Engineer: The target is a YbjN domain-containing protein from Bacteroidota, possibly just one domain of it: MQPLQTYYDMIDNIIRGFGVDPAACKNAETPGQWNLKKGSAPVWIDVWKLQDQEYGYFQVMAPICQIPVNNQHIFTKDLLEINHSLYGVSFTIFKDWAYLKMIRELDGLDQSEATAMINRIGNYADEYDDKLKQKYGLATAERG

The starting binder is a nanobody: EVQLVESGGGLVQAGGSLRLSCVASGITYDLIYMAWYRQPPGNERDWVATIFGDRTNYADSVKGRFTVSRDNAKNTLYLQMNSLEPEDTATYYCWDRFNQIWGQGTLVTVSS

Where do they meet?

Analyst: Mostly on the target's strands, which offer a polar patch around Gln33, Asn35 and Asp46 and a hydrophobic surface of Trp44, Met61, Pro63, Phe94, Trp97 and Tyr99. Numbering runs sequentially along each chain, without an antibody scheme. All structures and effects of swaps here are computed predictions, not measurements.

Engineer: With the starting nanobody as the reference, would Tyr33Leu/Arg55Gln disrupt binding to the target?

Analyst: Yes, predicted binding is severely disrupted. In the reference, Tyr33 in CDR1 hydrogen-bonds to target Gln33, and Arg55 in CDR2 rests against target Trp48. Leucine cannot make that bond, and glutamine has less reach than arginine. Either could matter, but the mutant has no reliable pose to inspect.

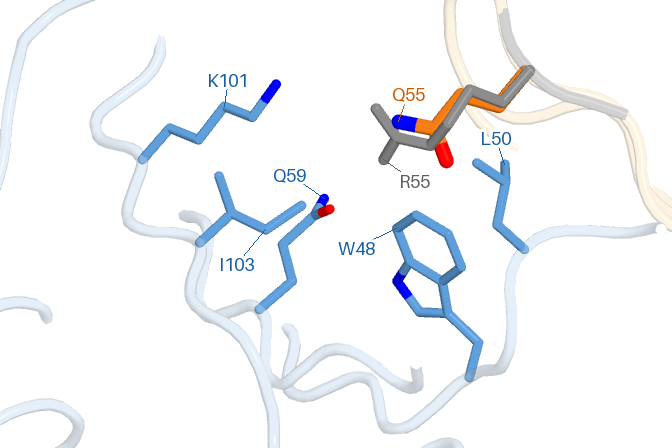
Arg55Gln on the reference pose near target Trp48, Leu50 and Gln59, with the old side chain gray, the new one orange and target residues blue. The close-ups each come from a single predicted structure, whose polar contacts are dashed; a bond that most other predictions lack is treated as absent in the text.

Engineer: What is your best estimate of whether Trp95Leu/Arg97Val strengthens, weakens or preserves binding?

Analyst: Weakens it greatly, by this estimate, and the binder cannot be placed with confidence. Both positions are in CDR3. Trp95 lies against target Asn27 and Gln33. Arg97 forms a salt bridge with target Asp46 and hydrogen-bonds to the target's Asn35 and the backbone of its Trp34 and Ile45. A valine side chain can supply none of those bonds.

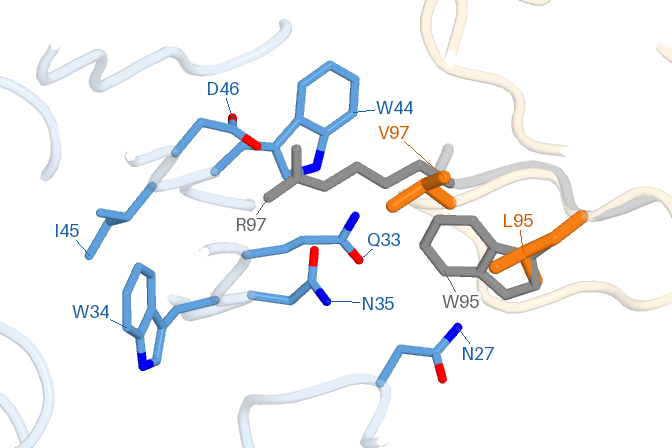
Trp95Leu/Arg97Val on the reference pose, with target Asn27, Gln33, Asn35 and Asp46.

Engineer: Can Asn57Asp/Gln100Asn be regarded as beneficial for engaging the target?

Analyst: No, it is predicted to be highly detrimental. Asn57 in CDR2 only grazes target Lys49 and Gln51, while Gln100 in CDR3 leans on target Asn35. One swap adds a negative charge and the other shortens an amide side chain. The mutant finds no dependable pose, which these modest contacts don't readily explain.

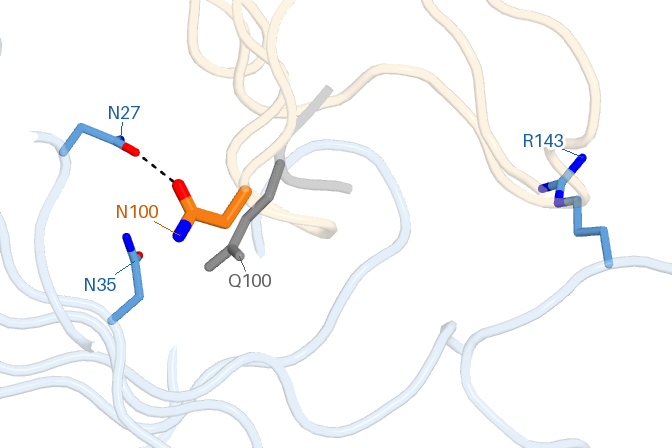
Gln100Asn with target Asn27, Asn35 and Arg143.

Engineer: Does Asp54Thr/Arg97Leu hurt binding?

Analyst: Yes, it badly hurts predicted binding and leaves the pose uncertain. Asp54 in CDR2 has no consistent partner on the target, so suspicion falls on the loss of binder Arg97. Leucine keeps some bulk, but offers no charge to target Asp46 and no side-chain donors to the nearby backbone.

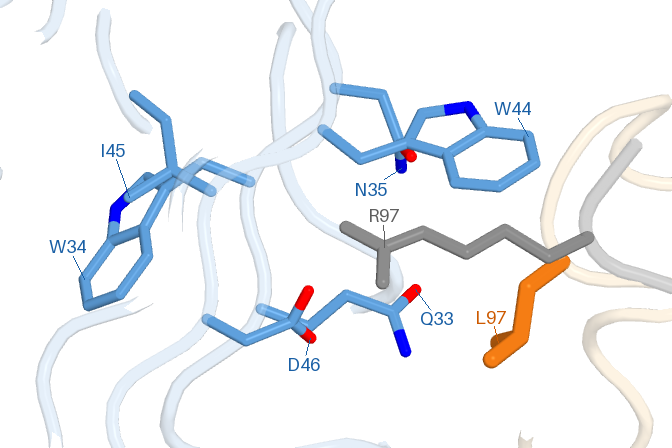
Arg97Leu on the reference pose, with target Trp34, Asn35, Ile45 and Asp46.

Engineer: Does Tyr33Leu/Phe52Ile tend to improve or spoil binding?

Analyst: It tends to spoil it, by a wide predicted margin, with no clear docking arrangement. Binder Tyr33 again gives up the hydroxyl that can bond to target Gln33, and Phe52 in CDR2 loses the ring that sits against target Met61. Branched aliphatic side chains may be poor substitutes for one or both aromatics.

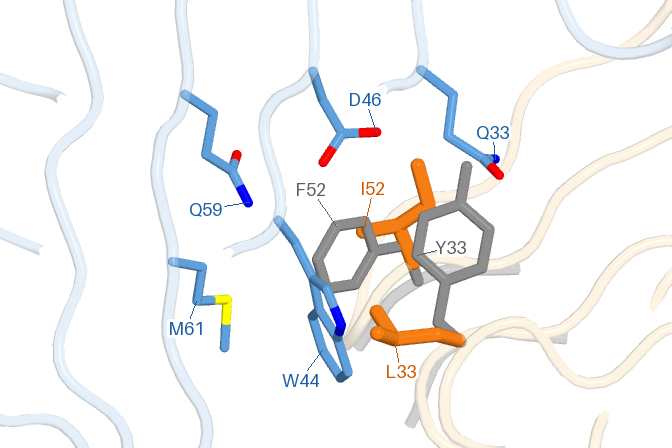
Tyr33Leu/Phe52Ile on the reference pose, with target Gln33, Asp46, Gln59 and Met61.

Engineer: Which direction does binding move with Tyr29Asn/Asp30Gly?

Analyst: Upward in the prediction, so this mutant becomes the reference. In CDR1, Tyr29 trades packing against target Trp97 for a backbone hydrogen bond from Asn29 to target Tyr99. Binder Asp30 contacts target Lys95, Asp96 and Trp97, whereas Gly30 merely brushes target Phe94. That costs a hydrogen bond to the backbone of target Asp96, but may relieve repulsion between the two aspartates.

The pose also shifts. Binder Arg45 gains a salt bridge with target Glu29, and binder Trp95 now meets target Thr30 and hydrogen-bonds to target Gln33. The binder's Ile32, Tyr33 and Tyr37 lose their respective interactions with target Trp44, Gln33 and Asn27. Neither swap can take sole credit.

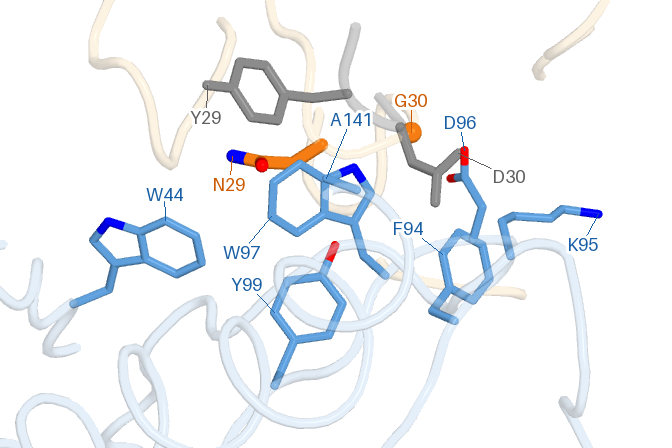
Tyr29Asn/Asp30Gly with target Phe94, Asp96, Trp97 and Tyr99.

Engineer: Would Gly53Leu/Phe98Met disrupt this new reference's binding?

Analyst: Yes, modelled binding is heavily disrupted. In CDR2, Leu53 packs against target Phe94, which glycine hardly reaches. In CDR3, Met98 keeps Phe98's backbone hydrogen bond to target Asn35 and its contact with target Trp44, but loses target Met61. A flexible chain may fill that space less well than a ring, though the leucine could also contribute.

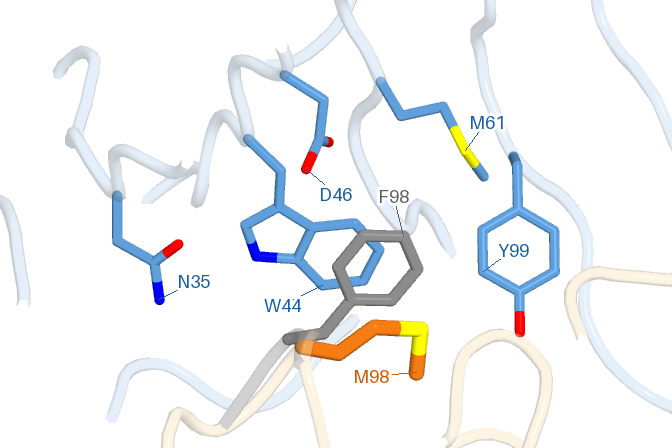
Phe98Met with target Asn35, Trp44 and Met61.

Engineer: By your best estimate, does Asn29Ser/Ile32Val strengthen, weaken or preserve binding?

Analyst: Weakens it, by this estimate. Both swaps shrink CDR1 side chains. Ser29 lacks the backbone bond to target Tyr99 and only skims target Asp96 and Trp97. Val32 still touches target Phe94 but, unlike isoleucine, misses target Tyr99. A looser hold on that tyrosine is a plausible cause.

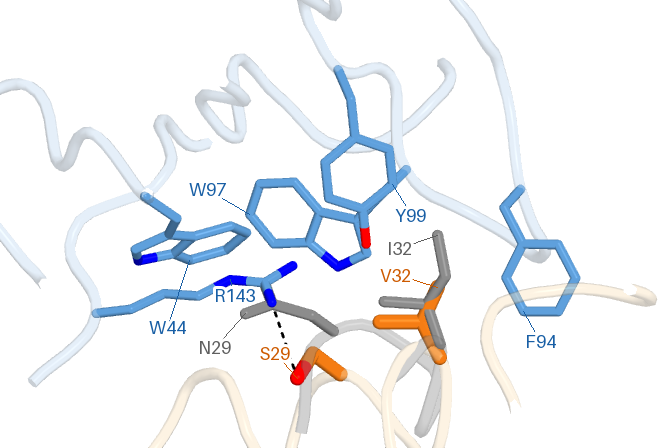
Asn29Ser/Ile32Val with target Phe94, Trp97 and Tyr99.

Engineer: Can Arg97Asp/Phe98His be considered beneficial?

Analyst: No, it is computed to be very detrimental, and no trustworthy pose emerges. Aspartate puts a negative charge where binder Arg97 pairs with target Asp46, probably turning attraction into repulsion. Histidine brings a smaller, more polar ring where binder Phe98 lies against target Trp44 and Met61.

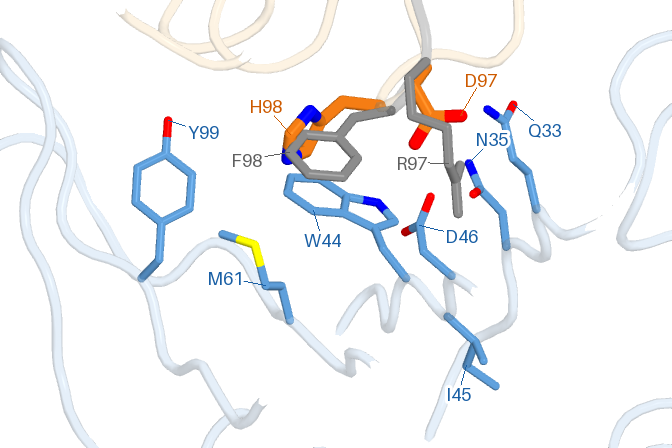
Arg97Asp/Phe98His on the reference pose, with target Asn35, Trp44, Asp46 and Met61.

Engineer: Does Gly53Arg/Phe98Pro hurt the nanobody's binding?

Analyst: Yes, predicted binding suffers greatly, and the placement is unresolved. Arginine adds a long, charged chain where binder Gly53 sits near target Phe94. Proline removes the ring of binder Phe98 and constrains a stretch of backbone that hydrogen-bonds to target Asn35, so it may distort CDR3 as well.

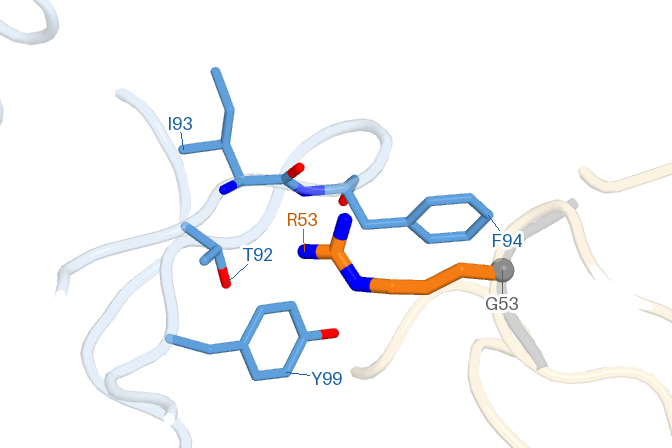
Gly53Arg on the reference pose, with target Thr92, Ile93, Phe94 and Tyr99.

Engineer: Is Trp95Tyr/Arg97Ile more likely to improve binding or spoil it?

Analyst: It is expected to spoil it severely, with no convincing pose. Tyrosine is aromatic, but may not reproduce binder Trp95's contacts with target Thr30 and Gln33. Isoleucine, like valine and leucine, cannot replace the salt bridge and hydrogen bonds that the side chain of binder Arg97 makes in the polar patch.

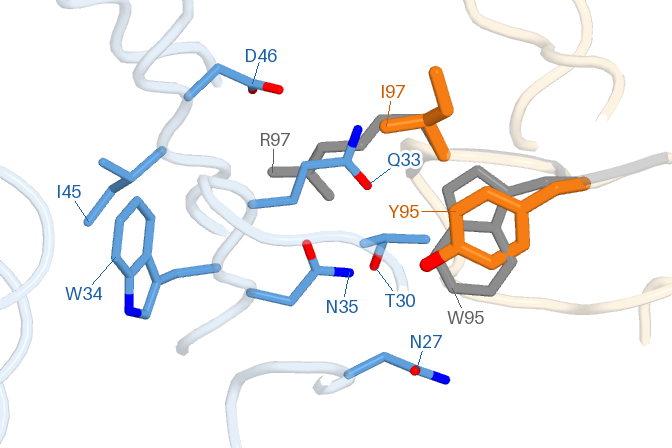
Trp95Tyr/Arg97Ile on the reference pose, with target Thr30, Gln33, Asn35 and Asp46.

Engineer: Which way does binding move with Gly53Asp/Gln100Asn?

Analyst: Downward, as modelled. Binder Asp53 gains a salt bridge with target Lys101, but the shorter Asn100 lets go of target Asn35, and the pose shifts. The binder's Asn29, Tyr33 and Tyr37 pick up target Trp97, Gln33 and Glu29, respectively. Meanwhile the backbone bond to target Tyr99, the salt bridge to target Glu29 and binder Trp95's packing against target Thr30 all go. A new charge pair apparently need not outweigh losses elsewhere.

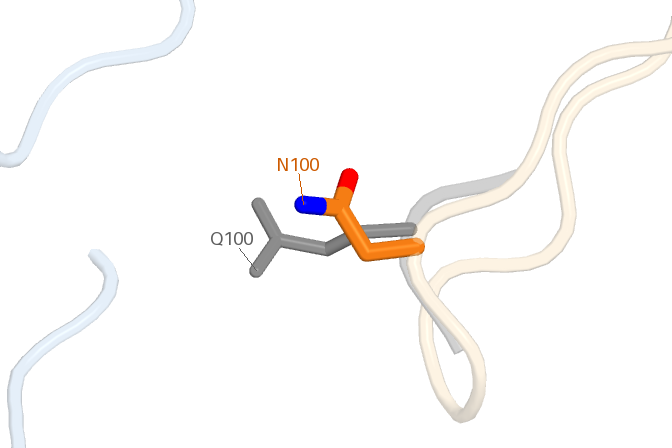
Gln100Asn with the reference binder laid onto the mutant's pose, and no target residue near enough to draw.

Engineer: Would Gly30Leu/Phe52Leu disrupt binding?

Analyst: Yes, predicted binding is reduced. Binder Leu30 finds no lasting contact despite its added bulk. Binder Phe52 rests on target Gln59 and Met61, while Leu52 only just reaches the glutamine. The lost packing suggests that a broad ring spans this spot better.

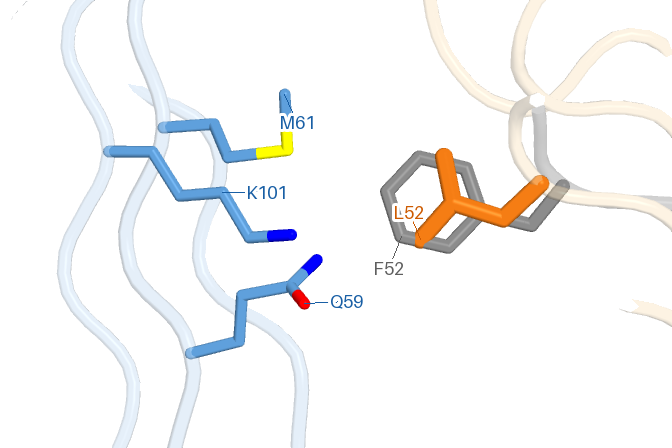
Phe52Leu with target Gln59, Met61 and Lys101.

Engineer: What is your estimate for Phe52Thr/Arg97Leu: stronger, weaker or preserved binding?

Analyst: Much weaker, by this estimate, and the binder has no settled position. Threonine is probably too small to cover target Gln59 and Met61, and leucine again removes the arginine's bonds around target Asp46. With two parts of the interface altered together, their shares of the damage can't be separated.

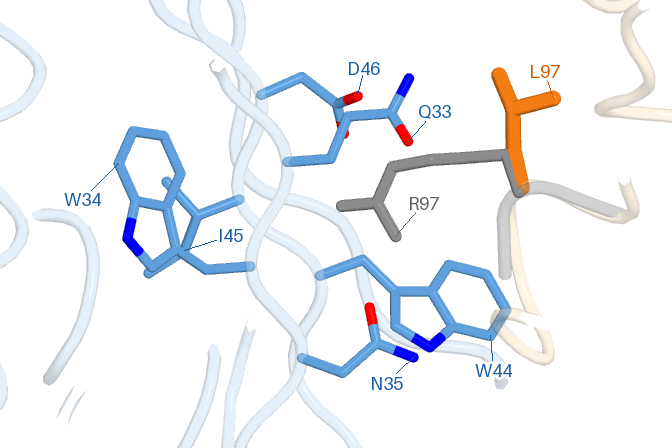
Arg97Leu on the reference pose, with target Gln33, Asn35, Trp44 and Asp46.

Engineer: Can Gly30Leu/Trp95Arg be counted as beneficial for engagement?

Analyst: No, the prediction is strongly detrimental, without a reliable pose. Arginine can donate hydrogen bonds, but lacks the large ring that binder Trp95 presents to target Thr30. Leucine at binder position 30 may also restrict a CDR1 shape that glycine allows, although that swap never appears alone.

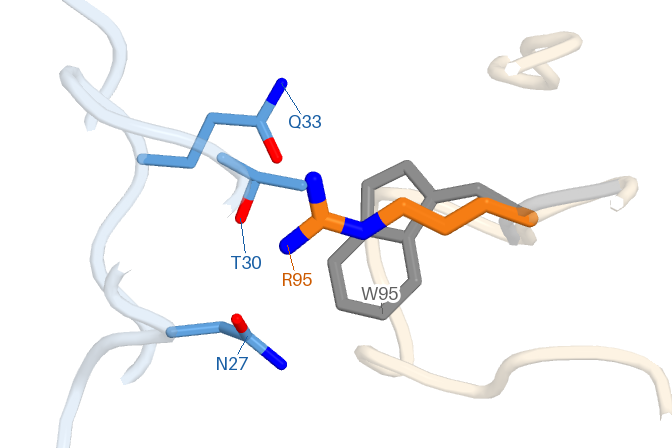
Trp95Arg on the reference pose, with target Asn27, Thr30 and Gln33.

Engineer: Does Asn29Arg/Phe98Tyr hurt binding?

Analyst: Yes, computed binding falls steeply and the pose becomes doubtful. Binder Asn29 bonds to target Tyr99 in largely hydrophobic surroundings, which may not suit arginine's charge. Tyrosine adds only a hydroxyl to binder Phe98, but beside target Trp44 and Met61 that group might lack room or a partner.

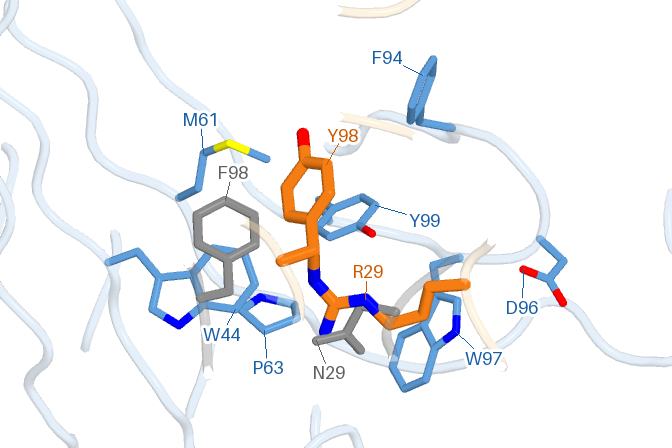
Asn29Arg/Phe98Tyr with target Trp44, Met61, Trp97 and Tyr99.

Engineer: Does Asn29Phe/Gly53Ser tend to improve or spoil binding?

Analyst: It tends to improve predicted binding, and this mutant becomes the reference. Binder Phe29 keeps the backbone hydrogen bond to target Tyr99 and adds packing against the target's Trp44, Pro63, Trp97 and Tyr99. Binder Ser53 settles against target Phe94, and binder Arg55 picks up contact with target Trp48. A nonpolar ring filling that aromatic cluster is an attractive explanation, but the serine may share the credit.

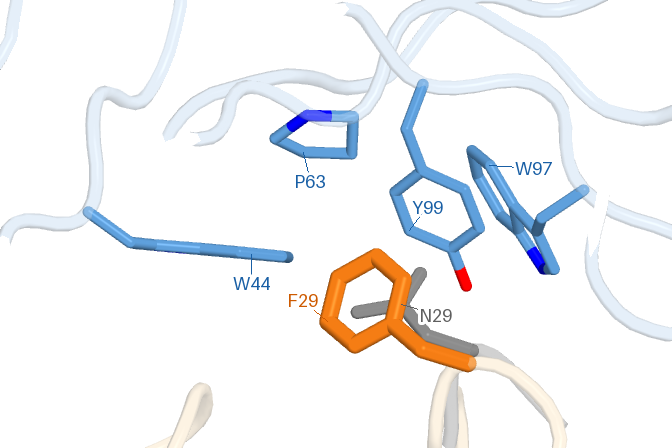
Asn29Phe with target Trp44, Pro63, Trp97 and Tyr99.

Engineer: In which direction does Thr28Ser/Gln100Glu move binding?

Analyst: Sharply downward, in the prediction. Position 28 in CDR1 has no stable contact with either side chain. In this reference, binder Gln100 hydrogen-bonds to the backbone of target Cys25 and Asn27. Glu100 still lies against target Asn35 and gains a hydrogen bond to it, but loses those backbone bonds, perhaps because a carboxylate cannot donate as an amide does. Binder Arg45 also loses its packing against target Glu29.

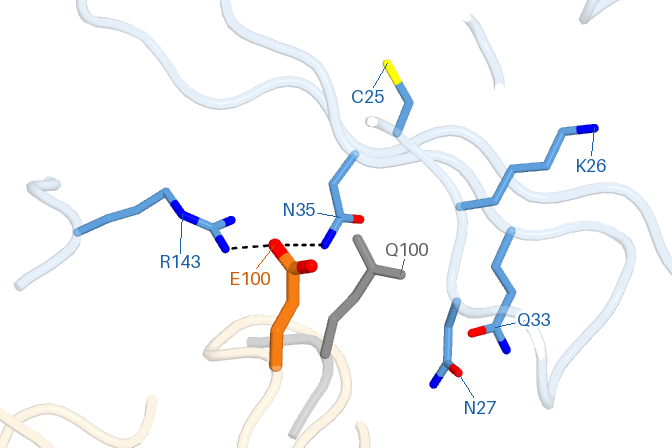
Gln100Glu with target Cys25, Asn27 and Asn35.

Engineer: Which design comes out best overall?

Analyst: The one carrying Tyr29Phe/Asp30Gly/Gly53Ser relative to the start. Its predicted binding is far better than the starting nanobody's, and its interface is modelled with confidence: EVQLVESGGGLVQAGGSLRLSCVASGITFGLIYMAWYRQPPGNERDWVATIFSDRTNYADSVKGRFTVSRDNAKNTLYLQMNSLEPEDTATYYCWDRFNQIWGQGTLVTVSS

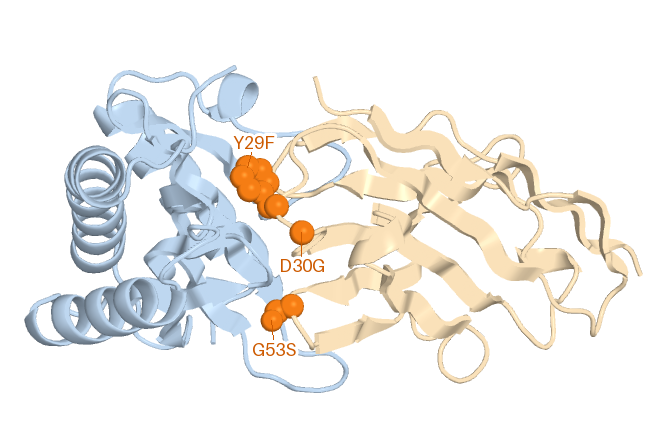
The whole final complex, with the target pale blue, the binder pale orange and the side chains that differ from the start as orange spheres.

Engineer: So what does this target want from a binder?

Analyst: Since the swaps come in pairs, preferences at single positions are inferences. At the polar patch, the predictions favor a CDR3 with Arg97 pairing with target Asp46 and bonding to the nearby backbone, Trp95 against target Thr30 and Gln33, and the full-length neutral amide of Gln100.

On the hydrophobic surface they favor plain aromatic rings: binder Phe29 among target Trp44, Pro63, Trp97 and Tyr99, binder Phe98 against target Trp44 and Met61, and binder Phe52 across target Gln59 and Met61. Around these, they favor keeping the binder's Ile32 and Tyr33, with small residues at its positions 30 and 53.

They argue against hydrophobic or acidic replacements for binder Arg97, smaller side chains at binder positions 52 and 95, flexible or more polar substitutes for binder Phe98, and shortening or charging binder Gln100. An acidic side chain beside target Asp96 is probably also best avoided.